Interviewer: The target is an SRPBCC domain-containing protein from Hyphomonadaceae: MLDPIIKTVTLDTTPARAFELFTQRISDWWPLTTHSVISGRGDTSVNVQFEPFEGGRLYETSDTGETEDWGSVSVWKPGEQVSFTWHPGNDPDKATQIDVTFQRADAGGTQVTLTHSNWEQLGDLAEREHAGYSPGWDQVFHAGFETFAKRELATA

The starting antibody Fv, numbered sequentially along each chain, is: VH: EVQLVESGGGLVQPGGSLRLSCAASGFTFSDYNIHWVRQAPGKGLEWVARIYPGNGNTRYADSVKGRFTISADTSKNTAYLQMNSLRAEDTAVYYCARNKGGGIFDGFLLGYWGQGTLVTVSS VL: DIQMTQSPSSLSASVGDRVTITCRASQDSPEPAVNLLAWYQQKPGKAPKLLIYWASTLQSGVPSRFSGSGSGTDFTLTISSLQPEDFATYYCQQGENQSWTFGQGTKVEIK

Predicted structure:
């Protein structure tokens, strides 16, 4: 059984604001030209968004209005946690799981932790996908989200 | 066993036409972008065109727009490069390569390449 | 419209040497948080082989003596201890706006 991938950042802000930056602003920091089902097929992805409720979609939209689901929201607790299944370009019945938590840090600020788990759902592909996602989250979560969030907070 | 096998290269006069083929096996053809990348003798790599056979979408380098057409036949697991109005500077080894389409974390990786086919444009 | 410039165009080195190759993009990515840079190895008469993607991530099966670094416009491929099988030509490549541009190549030769 493969261990979860865990990435953590601390932001100088409140849990509610960090949650907003991660969820409501996802289209401002997710690298859609390179990390997108739509872009990977040669089309143009222009937006990604959460539907803000349990059972809602996480999905991207093309410049012609076509959509591609990445997952389904399983937990929506503003300022605390967003969780969703993860199956971009794959069978939703074999989805992995992403949990993002927002916790006040002891030294001040908010610790944002992304955990990507349930790798056994991918069967024989689990090791390959796990190996790719580990550095892939360094690009998307740290180089993408963390950088964006710190810039937004510096200009507020 | 992933295989990409190029064919159709040869000698052609300037202004002529040639069609290259890239026969694919060992993977689900419609799930991958197929690219053509060329390399002139003693020179570097130049990306030429790509197609996503799953939806037919194409892209071309500016140097070949209007002269080259990439296509795919999913029933034969084969991509094609129709090259028209050929010029001496089109002389190169033409490689086909693939990258996973519809994936999210590996959408630009040319992870597998064929062995290439030589096109010589000379009078 | 991003052009990639590699340096040097060629170099001579001995087995065991540390080799450094640079690649510079003519402009930054519109996706500034993502390093859209790959490195390929090509041996004479063979097709290119992917070594590194996202500037610093090793492709599966690539020896750990290869490493990549850099961001924005400046990128580096390093071979920490050159081996006989590493004598080849190396290319960087960017995938900006689904436009695939290669550097001109760096030939690494045995001294």
């Amino acid at each position: 059984m493969l261990d979860p991938i865990i990435k953590t950042v601390t932001l100088d802000t409140t849990p509610a604001r960090a949650f907003e930056l991660f969820t409501q602003r996802i289209s401002d920091w997710w690298p859609l030209t390179t990390h997108s089902v739509i872009s990977g097929r040669g089309d143009t992805s222009v937006n990604v968004q959460f539907e803000p409720f349990e059972g809602g979609r996480l999905y991207e939209t093309s410049d012609t209005g076509e959509t591609e689901d990445w997952g389904s929201v399983s937990v929506w607790k503003p300022g605390e946690q967003v969780s969703f299944t993860w199956h971009p370009g794959n069978d939703p019945d074999k989805a992995t799981q992403i949990d993002v938590t927002f916790q006040r840090a002891d030294a001040g600020g908010t610790q944002v932790t992304l955990t990507h788990s349930n790798w056994e759902q991918l069967g024989d592909l689990a090791e390959r996908e796990h190996a790719g996602y580990s550095p892939g989250w360094d690009q998307v979560f740290h180089a993408g989200f963390e950088t964006f969030a710190k810039r937004e907070l510096a200009t507020a | 066993e992933v295989q990409l096998v190029e064919s159709g290269g040869g000698l052609v006069q300037p202004g002529g036409s040639l069609r290259l083929s890239c026969a694919a096996s060992g993977f689900t053809f419609s799930d991958y972008n197929i690219h053509w990348v060329r390399q002139a003798p003693g020179k570097g790599l130049e990306w030429v065109a790509r197609i996503y056979p799953g939806n037919g979408n194409t892209r071309y380098a500016d140097s070949v727009k209007g002269r080259f057409t990439i296509s795919a036949d999913t029933s034969k697991n084969t991509a094609y490069l129709q090259m028209n109005s050929l010029r001496a500077e089109d002389t190169a080894v033409y490689y086909c390569a693939r990258n996973k389409g519809g994936g999210i974390f590996d959408g630009f990786l040319l992870g597998y390449w064929g062995q290439g086919t030589l096109v010589t444009v000379s009078s | 419209d991003i052009q990639m410039t590699q340096s040097p165009s060629s170099l001579s080195a001995s087995v065991g040497d540390r080799v450094t190759i640079t690649c510079r993009a003519s402009q930054d990515s519109p996706e500034p948080a993502v390093n859209l840079l790959a490195w390929y190895q090509q041996k004479p008469g063979k097709a290119p082989k992917l070594l590194i993607y996202w500037a610093s991530t090793l492709q599966s099966g690539v020896p750990s003596r290869f490493s990549g670094s850099g961001s924005g416009t400046d990128f580096t491929l390093t071979i920490s201890s050159l081996q006989p099988e590493d004598f080849a030509t190396y290319y960087c490549q960017q995938g900006e706006n689904q436009s695939w541009t290669f550097g001109q190549g760096t030939k690494v030769e045995i001294k």

All structures and binding outcomes here are computer predictions, not measurements.

What comes of heavy-chain G101M/F105M with light-chain N35A?

Designer: Affinity is expected to stay about the same, so the starting design remains the template. Heavy-chain Met105 keeps target Tyr133 and Gly136 but gives up Trp30, His35, Trp137 and Val140. Light-chain Ala35 loses a hydrogen bond to target Gln139. New bonds to the target backbone at Ser36 and Leu32 may compensate.

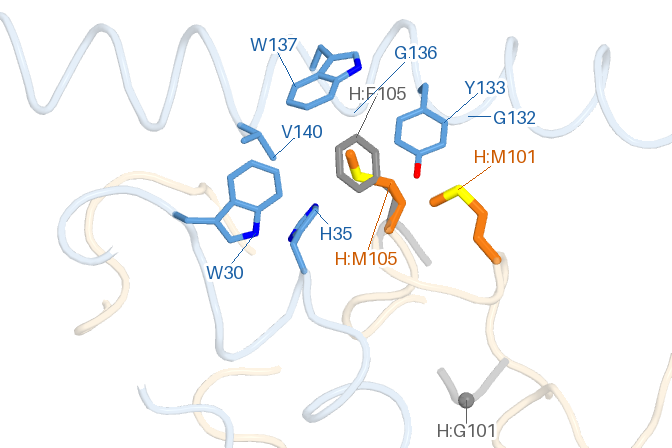
Heavy-chain G101M/F105M near target Trp30, His35 and Tyr133, with old side chains gray, new ones orange and target residues blue. These views use one predicted model apiece and draw its polar contacts as dashes; only those that persist from model to model count as bonds in the text.

Interviewer: And heavy-chain Y52Q/I104L?

Designer: That is expected to reduce affinity sharply. Gln52 still lies against target Arg41, and Leu104 keeps isoleucine's partners while adding target Trp30 and Val37. Heavy-chain Asn55 loses its bond to target Asp43, but the contacts hardly explain so large a drop.

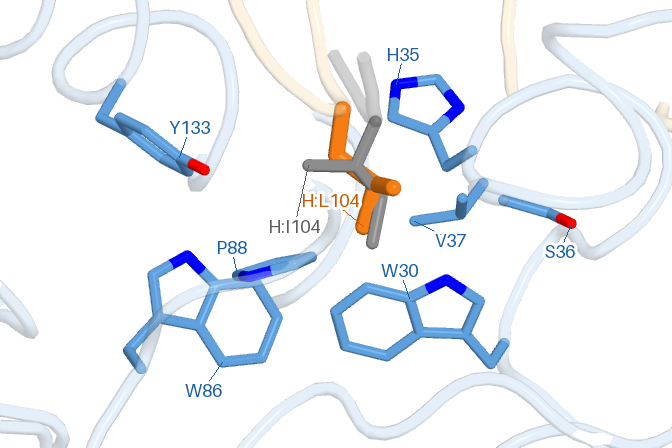
Heavy-chain I104L among target Trp30, His35, Trp86 and Pro88.

Interviewer: What about heavy-chain F108L with light-chain P32N/A33G?

Designer: This variant is expected to enhance affinity and becomes the template. Two idle positions engage: heavy-chain Leu108 meets target Thr34, and light-chain Asn32, in CDR-L1, hydrogen-bonds to target Arg151 and the Asp28 backbone. An amide can both donate and accept hydrogen bonds, unlike proline's ring, though no mutation can be credited alone.

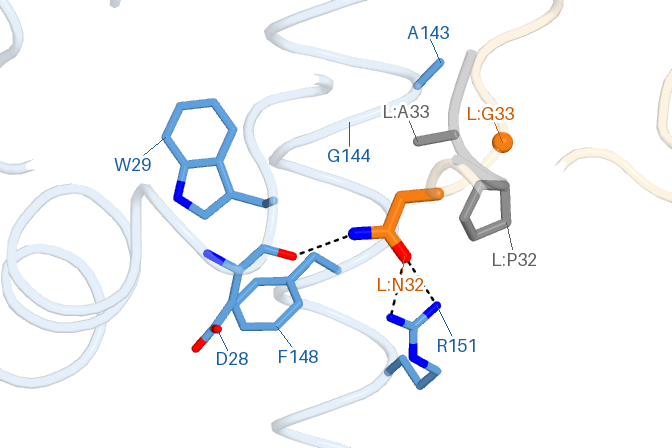
Light-chain P32N/A33G with target Asp28, Ala143 and Arg151.

Interviewer: How does heavy-chain N33Q/I104E/L108A fare?

Designer: Expected affinity falls. Gln33 preserves the bond to target Gly40, but Ala108 loses target Thr34. Glu104 leaves the target pocket lined by Trp30, Trp70 and Trp86 for Gly132, plausibly because burying a charge among aromatic rings is costly.

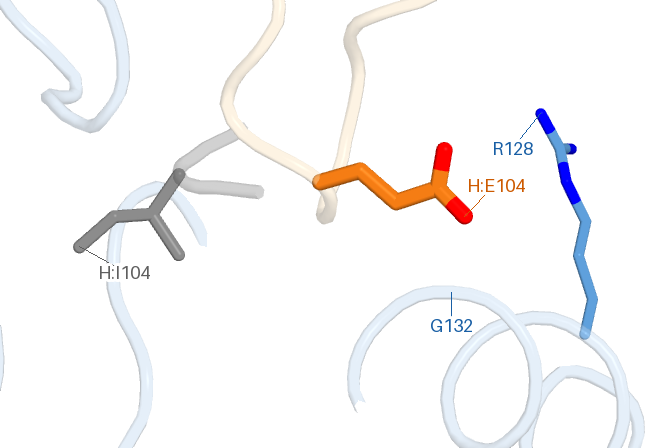
Heavy-chain I104E near target Arg128 and Gly132, with the old binder overlaid on the new pose.

Interviewer: And heavy-chain N55S/N57D, in CDR-H2?

Designer: A large reduction in affinity is expected. The asparagines hydrogen-bond to the target stretch from Arg41 to Asp43, and neither replacement keeps those bonds. Serine may be too short, while Asp57 puts a negative charge beside target Asp43, which probably repels it.

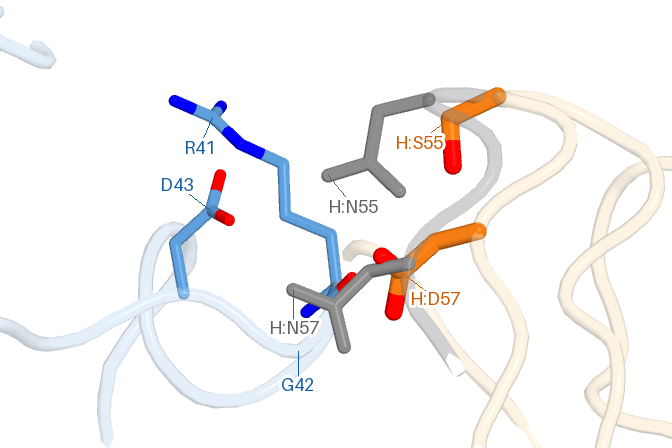
Heavy-chain N55S/N57D beside target Arg41, Gly42 and Asp43.

Interviewer: What does heavy-chain N57D/G103Q do?

Designer: It is expected to reduce affinity. Asp57 again faces target Asp43, and heavy-chain Asn55 loses its bonds despite being unchanged. Gln103 only grazes the target, and heavy-chain Lys100 ends up near target Arg128, another potentially repulsive pairing.

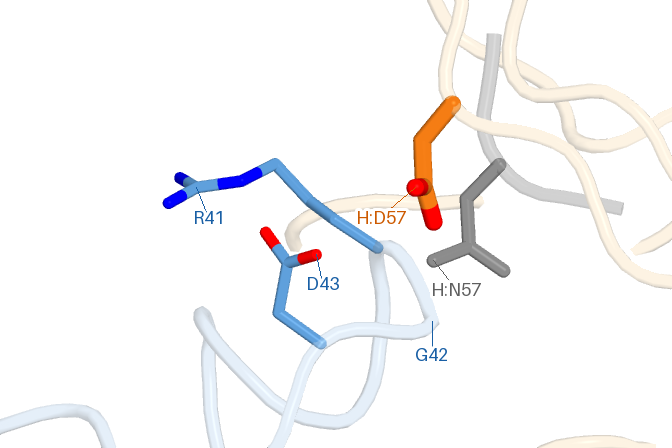
Heavy-chain N57D with target Arg41, Gly42 and Asp43.

Interviewer: How about heavy-chain G101I/I104S, in CDR-H3?

Designer: Predicted affinity drops. Ile101 settles against target Gly40 and Arg41, but Ser104 abandons the tryptophan pocket for target Glu129 and Tyr133, and heavy-chain Asn55 again loses its bonds. A small polar side chain seems a poor match for that pocket.

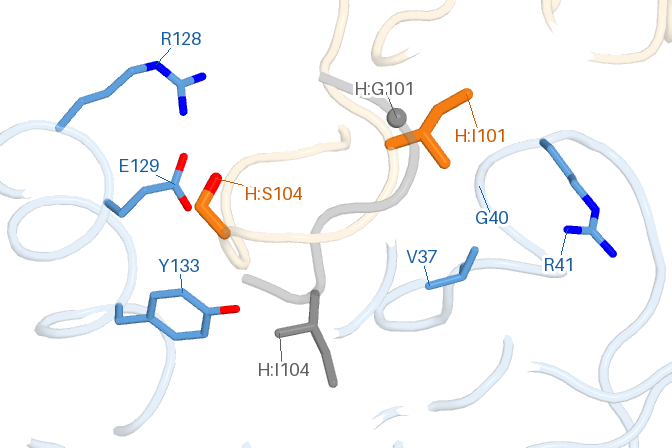
Heavy-chain G101I/I104S near target Gly40, Arg41, Glu129 and Tyr133, with the old binder overlaid on the new pose.

Interviewer: And heavy-chain N33P with light-chain G33A?

Designer: The pair is expected to reduce affinity. Proline has no donor to replace asparagine's bond to the target Gly40 backbone. Heavy-chain Arg50 takes over nearby backbone bonds from Asn55 and Asn57, apparently without making up the loss. Light-chain Ala33 merely brushes target Thr34.

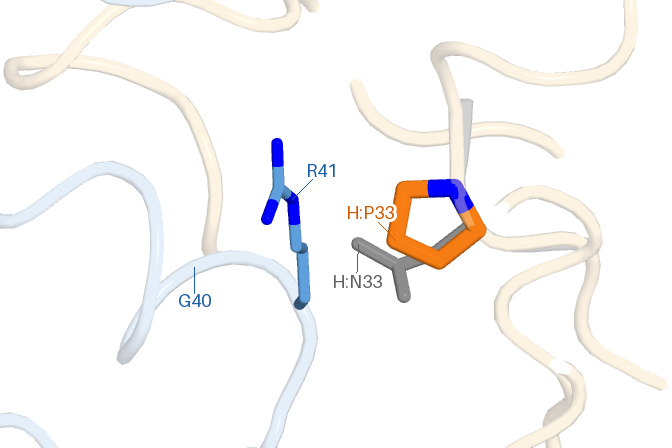
Heavy-chain N33P by target Gly40 and Arg41, with the old binder overlaid on the new pose.

Interviewer: What happens with light-chain E31D/G95Y?

Designer: These mutations are expected to enhance affinity, and both enter the template. The shorter Asp31 keeps glutamate's contacts with target Pro31 and Thr33 and adds a hydrogen bond to Thr34. Tyr95, in CDR-L3, rests against that same threonine, where glycine made no lasting contact. Either addition could contribute.

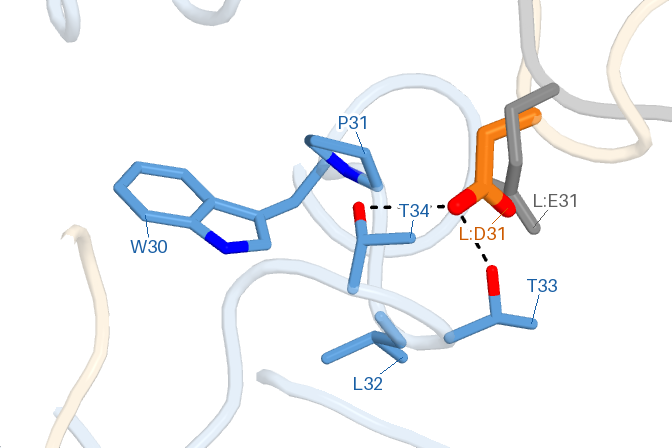
Light-chain E31D alongside target Pro31, Thr33 and Thr34.

Interviewer: And heavy-chain Y52A with light-chain N32I/Q98Y?

Designer: Expected affinity falls steeply. Heavy-chain Ala52 scarcely reaches target Arg41, which the tyrosine lay against. Light-chain Ile32 trades hydrogen bonds for packing against target Phe148 and Arg151. Light-chain Tyr98 bonds to target Ser39 and Asp43, but the losses seem to outweigh that.

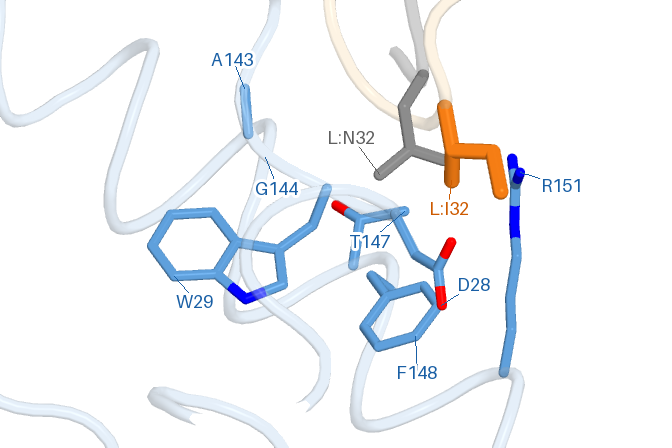
Light-chain N32I near target Gly144, Phe148 and Arg151.

Interviewer: What of heavy-chain N33Q/N57Q with light-chain W54N?

Designer: This is expected to reduce affinity greatly. Light-chain Trp54, in CDR-L2, spans target His35, Pro135, Gly136 and Gln139, whereas asparagine reaches only Gln139. Heavy-chain Gln33 keeps its bond, but Gln57 retains only target Asp43. Losing the broad ring may matter, though it is not isolated here.

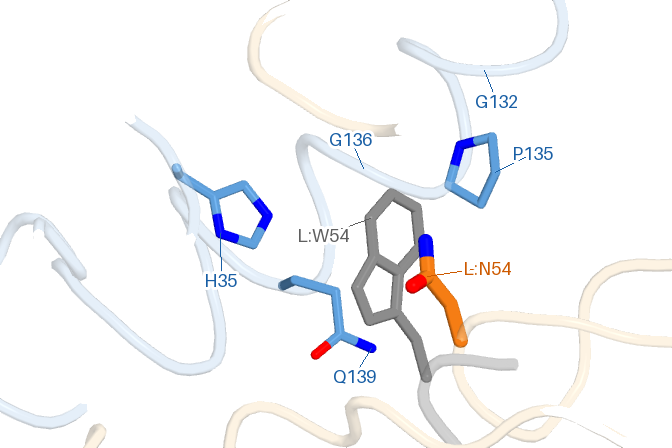
Light-chain W54N with target His35, Pro135, Gly136 and Gln139.

Interviewer: And heavy-chain G101N with light-chain W54F?

Designer: Lower affinity is expected. Light-chain Phe54 holds target His35 and Gln139 but misses Pro135 and Gly136, while heavy-chain Asn101 finds no stable partner. Both replacements for tryptophan uncover the same patch of helix, suggesting that ring size counts.

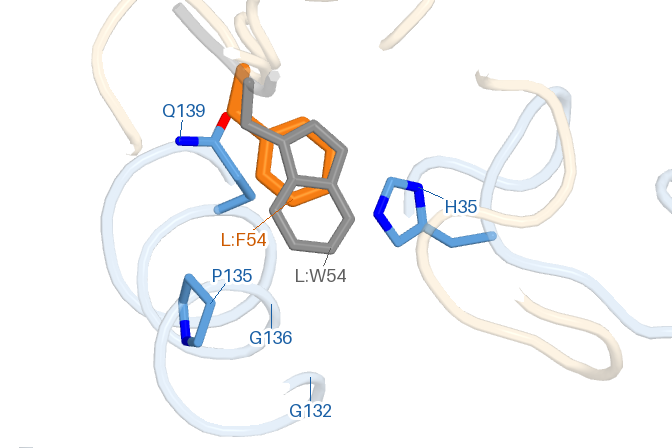
Light-chain W54F with target His35, Pro135, Gly136 and Gln139.

Interviewer: How does heavy-chain N99G/G103N turn out?

Designer: It is expected to enhance affinity, making it the new template. Asn103 hydrogen-bonds to target Glu129 and leans on Tyr133, where glycine only skimmed Ser36 and Val37. The earlier glutamine made no such bond, so length may matter. Position 99 has no steady contact either way, although glycine there could alter the loop's shape.

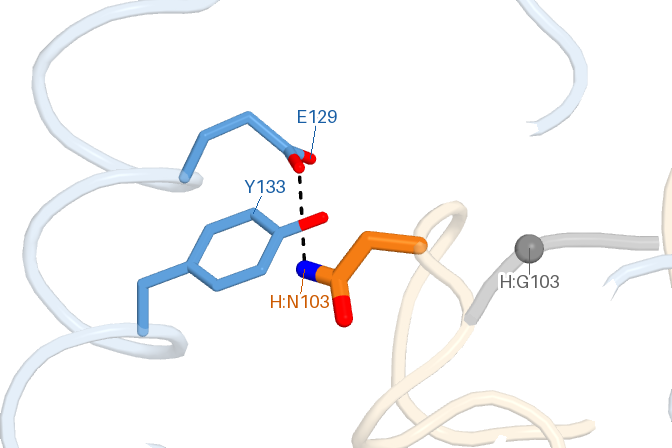
Heavy-chain G103N beside target Glu129 and Tyr133.

Interviewer: What about heavy-chain F105L with light-chain Y95R?

Designer: Much weaker binding is predicted. Heavy-chain Leu105 loses target Trp30 and Val140, plus a backbone bond to His35. Light-chain Arg95 still touches target Thr34 but introduces a charge. Since the variant with methionine at 105 held level, I can't simply blame the missing phenyl ring.

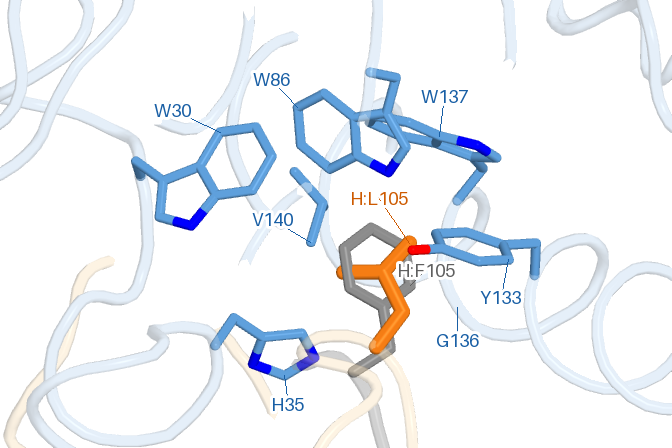
Heavy-chain F105L among target Trp30, His35, Tyr133, Trp137 and Val140.

Interviewer: And heavy-chain G107K/L110I with light-chain E96Y?

Designer: Together they are expected to enhance affinity, and they join the template. Heavy-chain Lys107 reaches target Gly40, with no salt bridge evident, while the other two make no steady contact. Light-chain Asp31 and Val34 gain contacts with target Thr33 and Ala143, respectively, but other hydrogen bonds disappear, so the cause is uncertain.

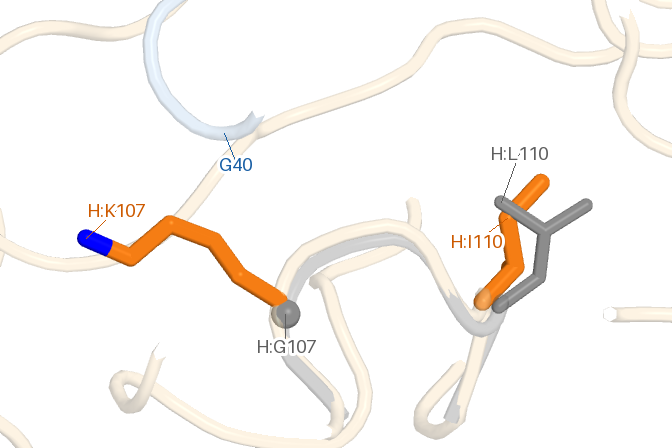
Heavy-chain G107K/L110I with target Gly40.

Interviewer: Which design comes out best overall?

Designer: That variant, whose predicted affinity is far above the starting design's and whose interface is modelled with confidence. It carries heavy-chain N99G/G103N/G107K/F108L/L110I and light-chain E31D/P32N/A33G/G95Y/E96Y: VH: EVQLVESGGGLVQPGGSLRLSCAASGFTFSDYNIHWVRQAPGKGLEWVARIYPGNGNTRYADSVKGRFTISADTSKNTAYLQMNSLRAEDTAVYYCARGKGGNIFDKLLIGYWGQGTLVTVSS VL: DIQMTQSPSSLSASVGDRVTITCRASQDSPDNGVNLLAWYQQKPGKAPKLLIYWASTLQSGVPSRFSGSGSGTDFTLTISSLQPEDFATYYCQQYYNQSWTFGQGTKVEIK

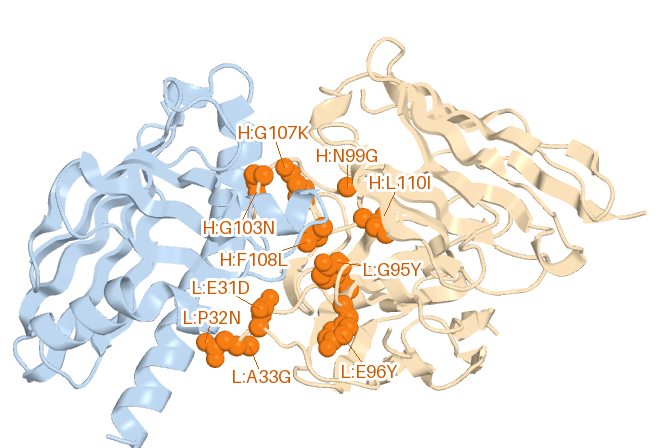
The final complex, with the target pale blue, the binder pale orange and side chains that differ from the start as orange spheres.

Interviewer: So what does this target want from a binder?

Designer: The predictions favor a hydrophobic center: heavy-chain Ile104 against target Trp70 and Trp86, heavy-chain Phe105 against target Tyr133 and Trp137, and the broad light-chain Trp54 over target Pro135 and Gly136. Heavy-chain Tyr52 covers target Arg41, while heavy-chain Leu108 and light-chain Tyr95 meet target Thr34.

Around that center they favor short hydrogen-bonding side chains. Heavy-chain Asn33, Asn55 and Asn57 follow target Gly40 to Asp43, and heavy-chain Asn103 reaches target Glu129. Light-chain Asp31 and Asn32 pair with target Thr33 and Arg151.

They disfavor an acid beside target Asp43, polar residues at heavy-chain 104, and smaller side chains at heavy-chain 52 or light-chain 54. Even leucine at heavy-chain 104 or 105 appears only in variants predicted to be much weaker. Because every variant combines mutations, each of these preferences is an inference.